Mutants of a minibinder against a UPF0342 protein

The target is the UPF0342 protein SAMN02745249_01401 from Carnobacteriaceae.

Target sequence: MANIYDTANQLEGELREAEQYKALAKAYEEIRADEAASEVLTEFQALQQTLYEKQQAGEEISEEEALQAQNVSGKMTENELTMELMEKERALNQVLNDINGIIMKPVQDIYQG

Starting binder sequence: MSKPDRIFYDYAKENYEFFVQLAADLEARRERGEASEAEVERAKQLAGLALAVMQVLERIANQ

Predicted structure:
Amino acid sequence: MANIYDTANQLEGELREAEQYKALAKAYEEIRADEAASEVLTEFQALQQTLYEKQQAGEEISEEEALQAQNVSGKMTENELTMELMEKERALNQVLNDINGIIMKPVQDIYQG
Amino acid sequence: MSKPDRIFYDYAKENYEFFVQLAADLEARRERGEASEAEVERAKQLAGLALAVMQVLERIANQ
């Protein structure tokens, strides 16, 4: 009988081959190959870092940063490639949630009798 | 909240929830010597980045 850790390692390998995993990796690759999409993603990442650092320092968000956040929000949803990135991340997260639900079923059965 | 802001907020929220859970899982493994402190800190950082985006969009929506 195979132990559960061997099965988990096999699952890792199958996850790396899953459509949703490859689609997310491809979405990043396509962004890196497109100048406009790369610029939008870079702007998003810079905004994230700025907001995070201010939150850690206890500083207030400036009016400029609030306007930038709205601008980035529009750009990320308007650009086809960054929108695809968000959709592919969501799809992969759903697969991971489904797998976790399957794994937790025996434990839930114990608690529900 | 505008439709673009809602889409972006939902995306940030899903990332936050994912990385909060990942950080907790990695911390448990780190205590057993099965993950590095760097892995834990990276997951916490990613959760914080997502949270910061959520908070700014919530603030704008409440103005």
């Amino acid at each position: 009988m195979a132990n559960i850790y061997d099965t988990a390692n096999q699952l890792e390998g199958e996850l790396r081959e899953a459509e949703q995993y490859k689609a997310l990796a491809k979405a990043y690759e396509e962004i890196r190959a497109d100048e406009a999409a790369s610029e939008v993603l870079t702007e998003f990442q810079a905004l994230q870092q700025t907001l995070y650092e201010k939150q850690q320092a206890g500083e207030e968000i400036s009016e400029e940063e609030a306007l930038q956040a709205q601008n980035v929000s529009g750009k990320m949803t308007e650009n086809e490639l960054t929108m695809e990135l968000m959709e592919k991340e969501r799809a992969l997260n759903q697969v991971l949630n489904d797998i976790n639900g399957i794994i937790m079923k025996p434990v839930q059965d114990i608690y529900q009798g | 909240m505008s439709k673009p802001d809602r889409i972006f907020y939902d995306y940030a929220k899903e990332n936050y929830e994912f990385f909060v859970q990942l950080a907790a899982d990695l911390e448990a493994r780190r205590e057993r010597g099965e993950a590095s402190e760097a892995e834990v800190e990276r997951a916490k950082q990613l959760a914080g980045l997502a949270l910061a985006v959520m908070q700014v969009l919530e603030r704008i929506a409440n103005q």

All structures here are predicted, and every binding outcome is inferred from them, not measured.

(1) Y11I/A50S is made in the starting design, the first parent. Binder Tyr11, on helix 1, lies against target Phe44, Met86 and Glu89 and hydrogen-bonds to Glu89, while Ala50, on helix 2, grazes target Gln48. Mutant versus parent in predicted binding: a large advantage to the parent. No reliable complex emerges. Loss of the tyrosine's ring and hydroxyl is the likelier cause, though the mutations are not tested separately.

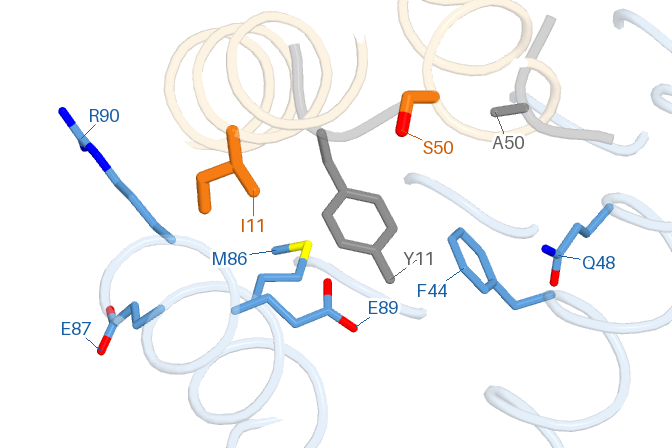
Y11I/A50S near target Phe44, Gln48, Met86 and Glu89, with old side chains gray, new ones orange and target residues blue. Here and below, any dashes link polar atoms that lie close in one sampled model; the text counts only contacts that most of the models share.

(2) L49Q/V53G alters helix 2, where Leu49 rests on target Gln48, Gln49 and Tyr52, and Val53 on target Gln48. The mutant behaves in the model as a compromised binder and is set aside. Its placement on the target is uncertain. Both mutations remove nonpolar surface, which may be needed even opposite glutamines, whose methylene groups offer packing.

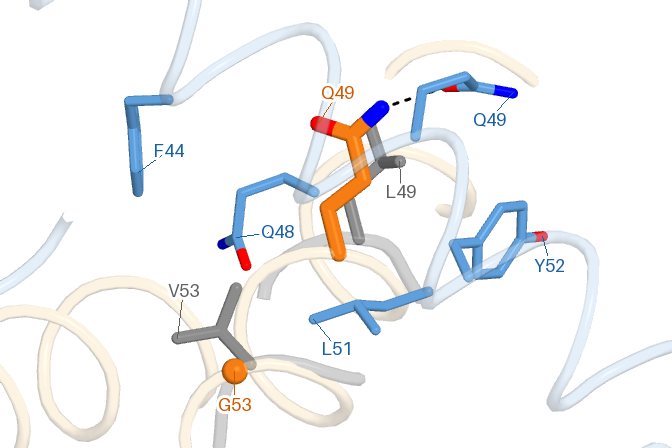
L49Q/V53G with target Gln48, Gln49 and Tyr52.

(3) F8L replaces a helix 1 ring that touches target Phe44, Val72, Ser73, Met76 and Met86. The predicted consequence is greatly strengthened binding, and the mutant becomes the parent. Leu8 keeps only Phe44 and Ser73, but binder Pro4 now packs against target Ser73, and binder Val53 reaches target Phe44. The smaller side chain may let both helices settle better, despite having fewer partners itself.

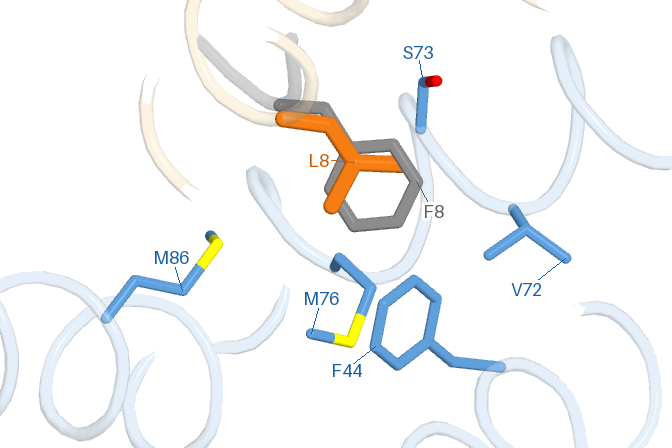
F8L with target Phe44, Val72, Ser73, Met76 and Met86.

(4) A52L enlarges a helix 2 alanine that sits against target Leu51 and Tyr52. With this mutation, the binder is expected to bind far less readily, and the parent stays. The model cannot dock the mutant with confidence. Leucine probably reaches too far for the space between the two proteins.

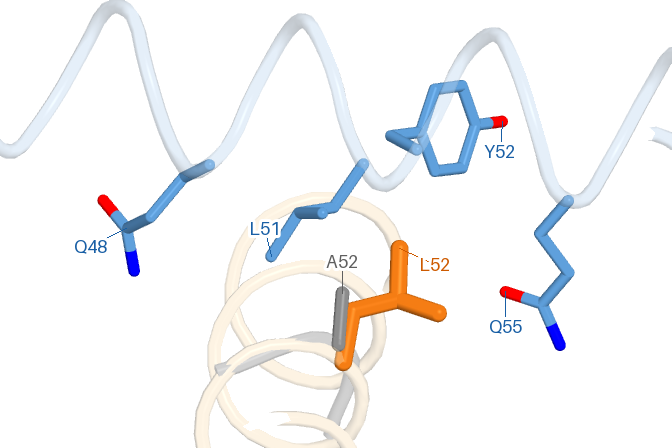
A52L with target Gln48, Leu51, Tyr52 and Gln55.

(5) Consider L8K/L49Y. Binder Leu8 contacts target Phe44 and Ser73, and binder Leu49 contacts target Gln48, Gln49 and Tyr52. The pair severely hurts predicted binding and is dropped. There is no dependable structure to inspect. Burying a lysine charge beside Phe44 would be costly, although the tyrosine may also contribute.

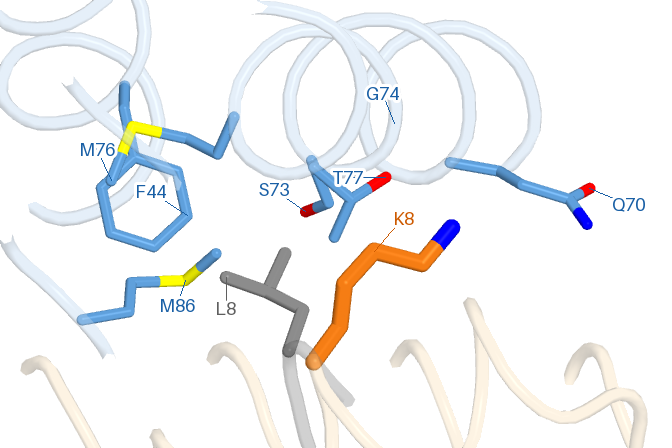
L8K with target Phe44, Ser73, Met76 and Met86.

(6) F18I/D25N changes two helix 1 residues: Phe18 touches target Leu96, and Asp25 has no lasting contact with the target. In this mutant, modelled recognition is better, and both mutations pass into the parent. Ile18 meets target Asn93 as well as Leu96, and binder Asn15 gains a hydrogen bond to Asn93. Since Asn25 also lacks a steady partner, a better fit of the compact isoleucine is the more plausible explanation, though unproven.

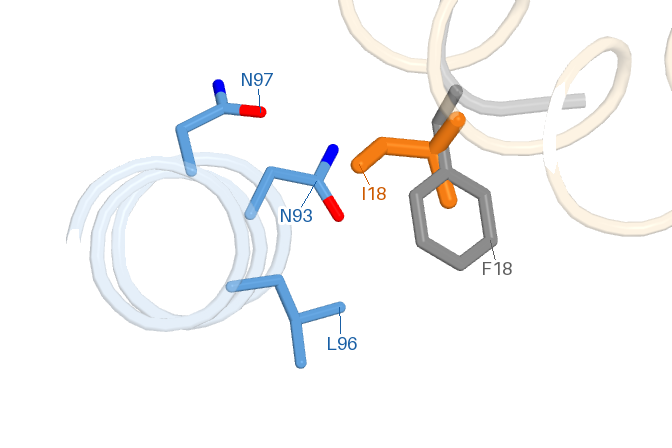
F18I with target Asn93, Leu96 and Asn97.

(7) L8F/V53L enlarges two binder residues that share target Phe44. Leu8 also touches target Ser73, and Val53 target Gln48. Against the parent, the computed advantage lies heavily with the parent, which is kept. Phe8 recovers its former contacts, Leu53 retains only Phe44, and binder Pro4 loses its packing against Ser73. New hydrogen bonds, from binder Asp5 to target Gln70 and through backbone between binder Leu49 and Gln48, do not compensate. Crowding around Phe44 would agree with the F8L result.

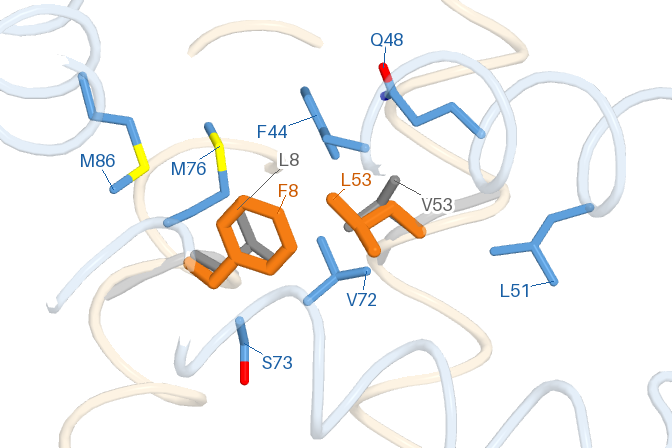
L8F/V53L with target Phe44, Gln48, Ser73 and Met86.

(8) L49F puts a ring in place of the leucine that lies on target Gln48, Gln49 and Tyr52. The mutant is predicted to behave as a binder equivalent to the parent and is not adopted. Phe49 touches the same residues, suggesting that this site has room for a ring but gains little from it.

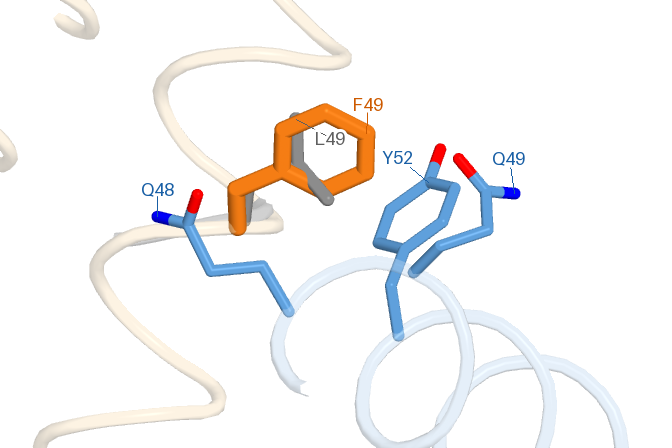
L49F with target Gln48, Gln49 and Tyr52.

(9) L49I exchanges the same leucine, with the same partners, for its isomer. The computed consequence is weakened binding, so leucine remains. Ile49 holds target Gln48 and Tyr52 but loses Gln49, and binder Val53 parts from Gln48. Branching next to the backbone seems to cover this surface less well than the shapes of leucine and phenylalanine.

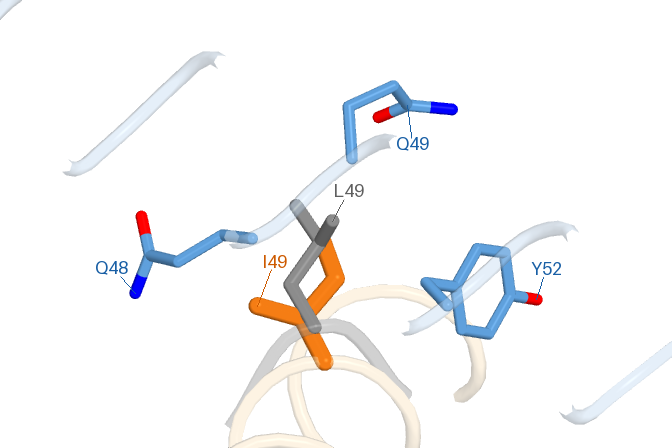
L49I with target Gln48, Gln49 and Tyr52.

(10) P4L replaces the proline at the start of helix 1, which nestles against target Ser73 and Thr77. The binder is now predicted to engage the target much less readily, and proline is retained. Leu4 touches only Thr77. A longer side chain may keep this end of the helix from approaching closely, although the contact change is modest for so large an effect.

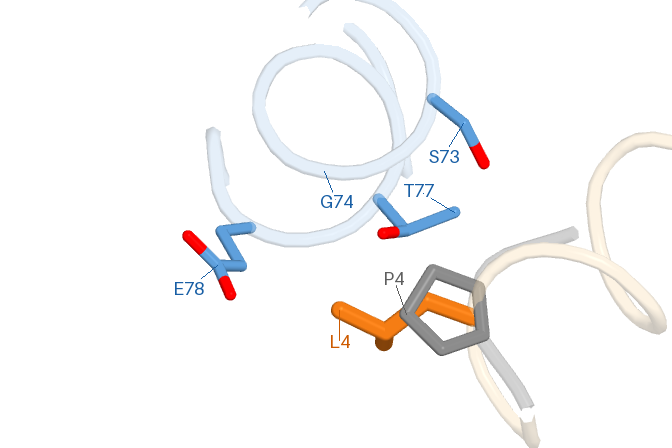
P4L with target Ser73, Gly74, Thr77 and Glu78.

(11) Take G48Y/R59W, on helix 2. Gly48 only brushes target Tyr52 and Gln55, while Arg59 lies along target Ile61, a loop residue. The pair hurts modelled binding and is not kept. Tyr48 packs against target Tyr52, and Trp59 meets target Ala66 instead of Ile61. Bulk at position 48 may hold the helix away, or the shifted contact at 59 may matter.

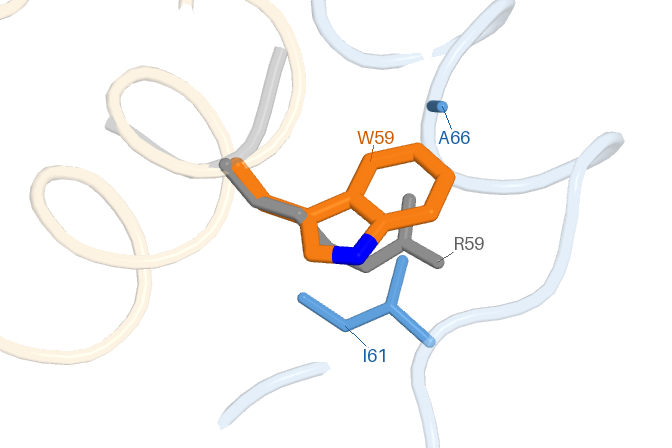
R59W with target Ile61 and Ala66.

(12) Q55R/R59E changes binder Gln55, which hydrogen-bonds to the target's own Gln55, and binder Arg59, which rests on target Ile61. Predicted recognition is intact in this mutant, and the parent stands. Arg55 keeps the hydrogen bond and adds packing against the same glutamine, while Glu59 scarcely reaches Ile61. Either both positions are tolerant, or a gain and a loss cancel.

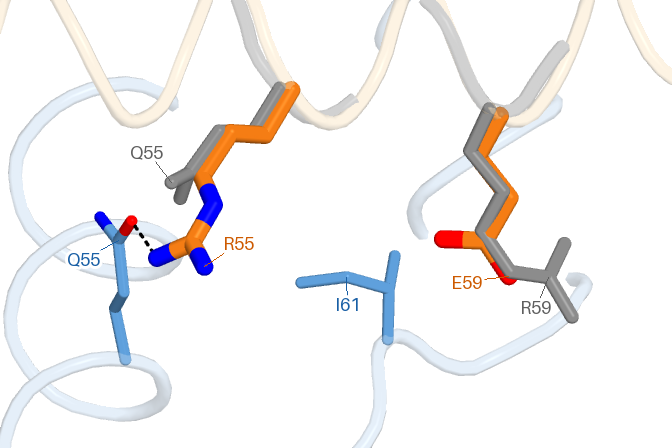
Q55R/R59E with target Gln55 and Ile61.

(13) V56R/I60Y falls near the end of helix 2. Val56 fits against target Leu51, Ile61 and Ala69, and Ile60 against target Ala66 and Gln70. Mutant versus parent in expected binding: the parent prevails by a wide margin. No convincing bound arrangement is found. A long, charged arginine probably suits the valine's nonpolar surroundings poorly, and the tyrosine could add crowding.

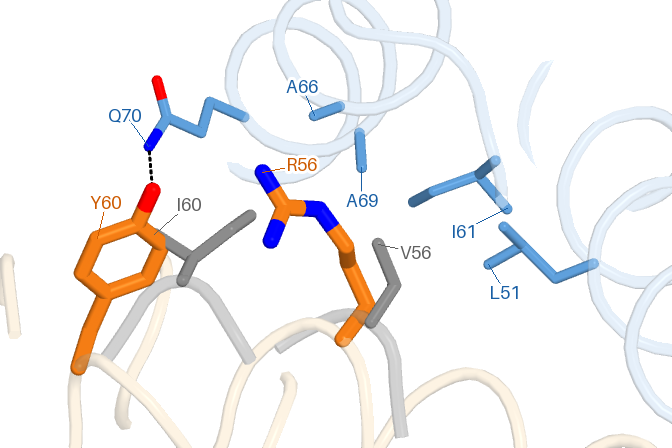
V56R/I60Y with target Leu51, Ile61, Ala66, Ala69 and Gln70.

(14) I7L/V56I alters binder Ile7, which contacts target Thr77 and Met83, and binder Val56, among target Leu51, Ile61 and Ala69. The mutant behaves as a poorer binder in the prediction and is discarded. Leu7 keeps its partners, and Ile56 even adds target Ala66. The contacts do not explain the decline, which may reflect finer differences of shape at either site.

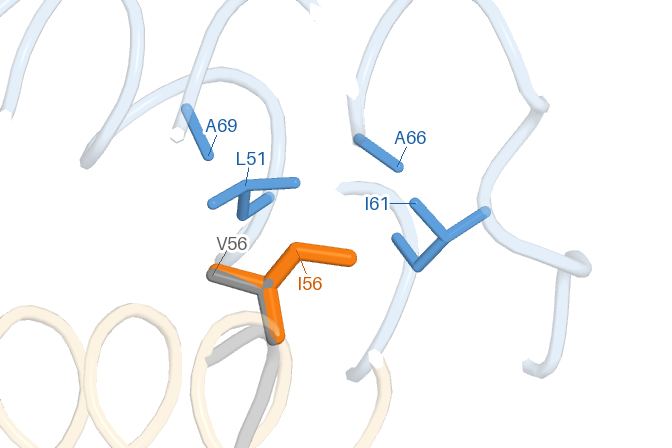
V56I with target Leu51, Ile61, Ala66 and Ala69.

(15) Q55L removes the binder amide that hydrogen-bonds to target Gln55. The modelled consequence is preserved binding, with no change of parent. Leu55 makes only glancing contact with that glutamine. The hydrogen bond appears to be worth little, perhaps because water can satisfy the same groups.

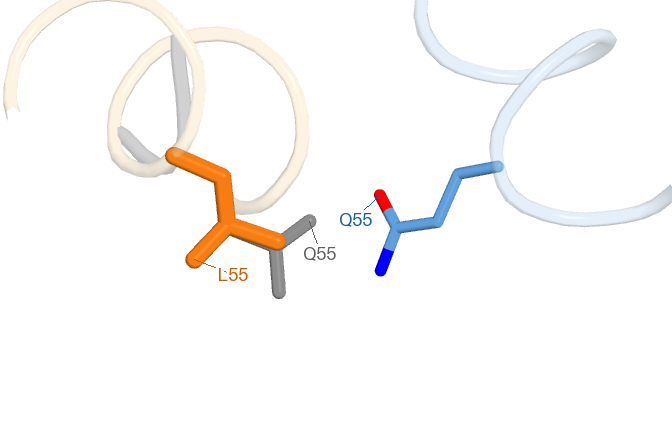
Q55L with target Gln55.

(16) G48I adds a side chain where the binder's glycine skims target Tyr52 and Gln55. So changed, the binder is expected to bind less readily, and glycine stays. Ile48 packs against Tyr52, but binder Leu49 loses target Gln49, and the hydrogen bond between the two Gln55 residues disappears. As with the tyrosine tried here, bulk may make a local contact at the expense of the helix's overall fit.

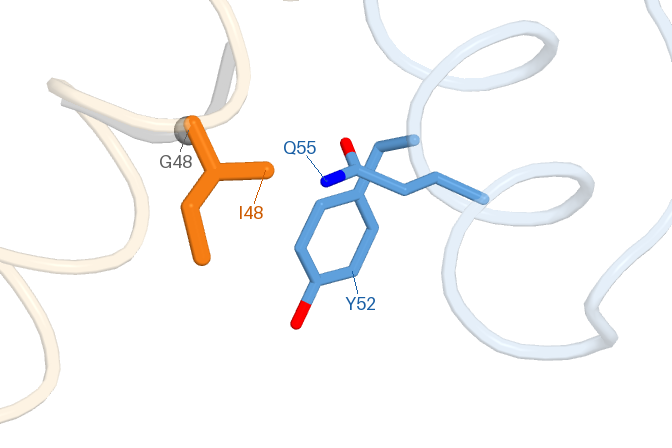
G48I with target Tyr52 and Gln55.

(17) Now consider E14G/A50N. Binder Glu14 packs against target Arg90 and forms a salt bridge with it, while binder Ala50 lightly touches target Gln48. The pair helps predicted binding, and the mutant becomes the parent. Gly14 just grazes target Asn93, and Asn50 remains marginal to Gln48. These contacts do not account for the gain, and neither mutation can be credited alone. The Glu14 salt bridge seems dispensable, as exposed ion pairs often are.

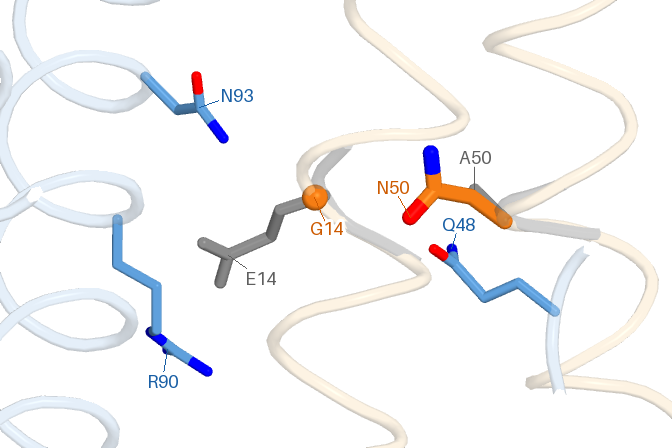
E14G/A50N with target Gln48, Arg90 and Asn93.

(18) D5S/A52V changes binder Asp5, hydrogen-bonded to target Ser73, and binder Ala52, set against target Leu51 and Tyr52. In this mutant, computed recognition is about the same, and the parent is retained. Ser5 hardly touches Ser73, while Val52 adds target Gln55 to its partners. Binder Leu49 gains a backbone hydrogen bond with target Gln48, and binder Leu57 reaches target Ala69. Valine apparently fits where the longer leucine does not, though gains there could mask a loss at position 5.

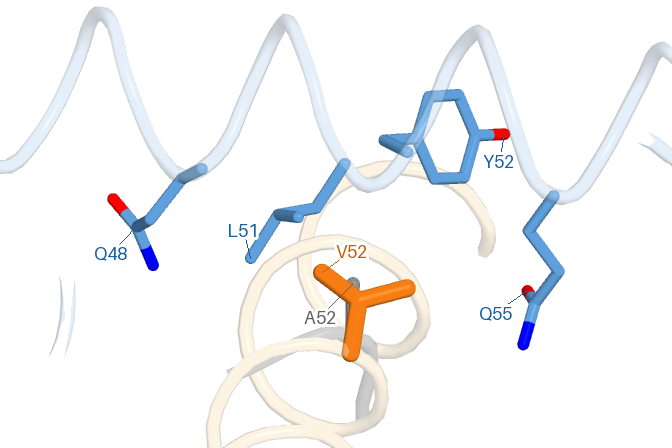
A52V with target Gln48, Leu51, Tyr52 and Gln55.

(19) P4S replaces the proline that lies against target Ser73 and Thr77. Mutant versus parent in predicted binding: a tie, so the parent stays. Ser4 keeps both contacts and adds a hydrogen bond to Thr77. Read beside P4L, this suggests that compactness matters more here than the proline ring itself.

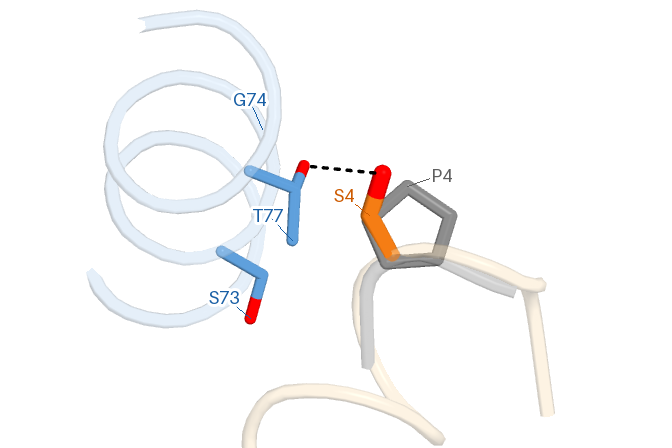
P4S with target Ser73, Gly74 and Thr77.

The best design overall is mutant 17, which carries F8L/E14G/F18I/D25N/A50N relative to the start. It is predicted to bind far better than the starting design, and its interface is modelled with confidence.

Final binder sequence: MSKPDRILYDYAKGNYEIFVQLAANLEARRERGEASEAEVERAKQLAGLNLAVMQVLERIANQ

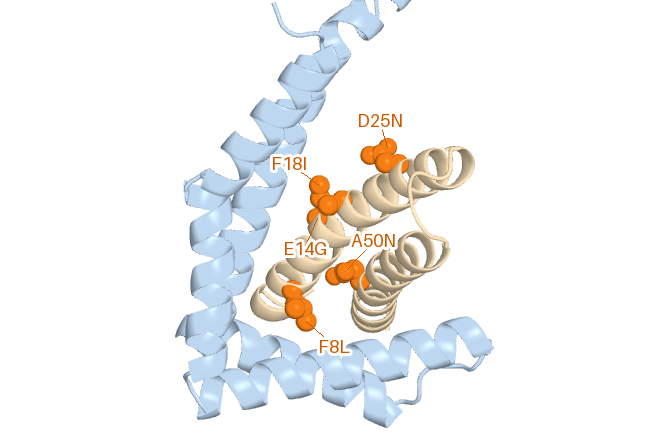
The whole final complex, with the target pale blue, the binder pale orange and side chains that differ from the start as orange spheres.

For this target, the predictions favor closely fitted, mostly nonpolar side chains on both binder helices. On helix 1, the clearest preference is for leucine over phenylalanine at position 8, against target Phe44 and Ser73. Position 4 favors a compact residue, proline or serine, beside target Ser73 and Thr77. Evidence from paired mutations supports Ile7 against target Thr77 and Met83, Tyr11 across target Phe44, Met86 and Glu89, and Ile18 against target Asn93 and Leu96.

On helix 2, the predictions favor leucine or phenylalanine at position 49, over target Gln48, Gln49 and Tyr52, flanked by glycine at 48 and alanine or possibly valine at 52. Binder Val53, Val56 and Ile60 continue the nonpolar face from target Phe44 to Leu51, Ile61, Ala66 and Ala69, and seem best kept, although each is varied only in pairs. The polar contacts at binder positions 5, 14 and 55 appear more negotiable. In the final model, target Arg90 forms a salt bridge with binder Asp10 even though Glu14 is gone.

The predictions disfavor leucine at binder positions 4 and 52, bulk at 48, isoleucine at 49 and, probably, buried charge at 8 or 56. They favor a side chain that lets its neighbors sit well over one that simply touches more of the target.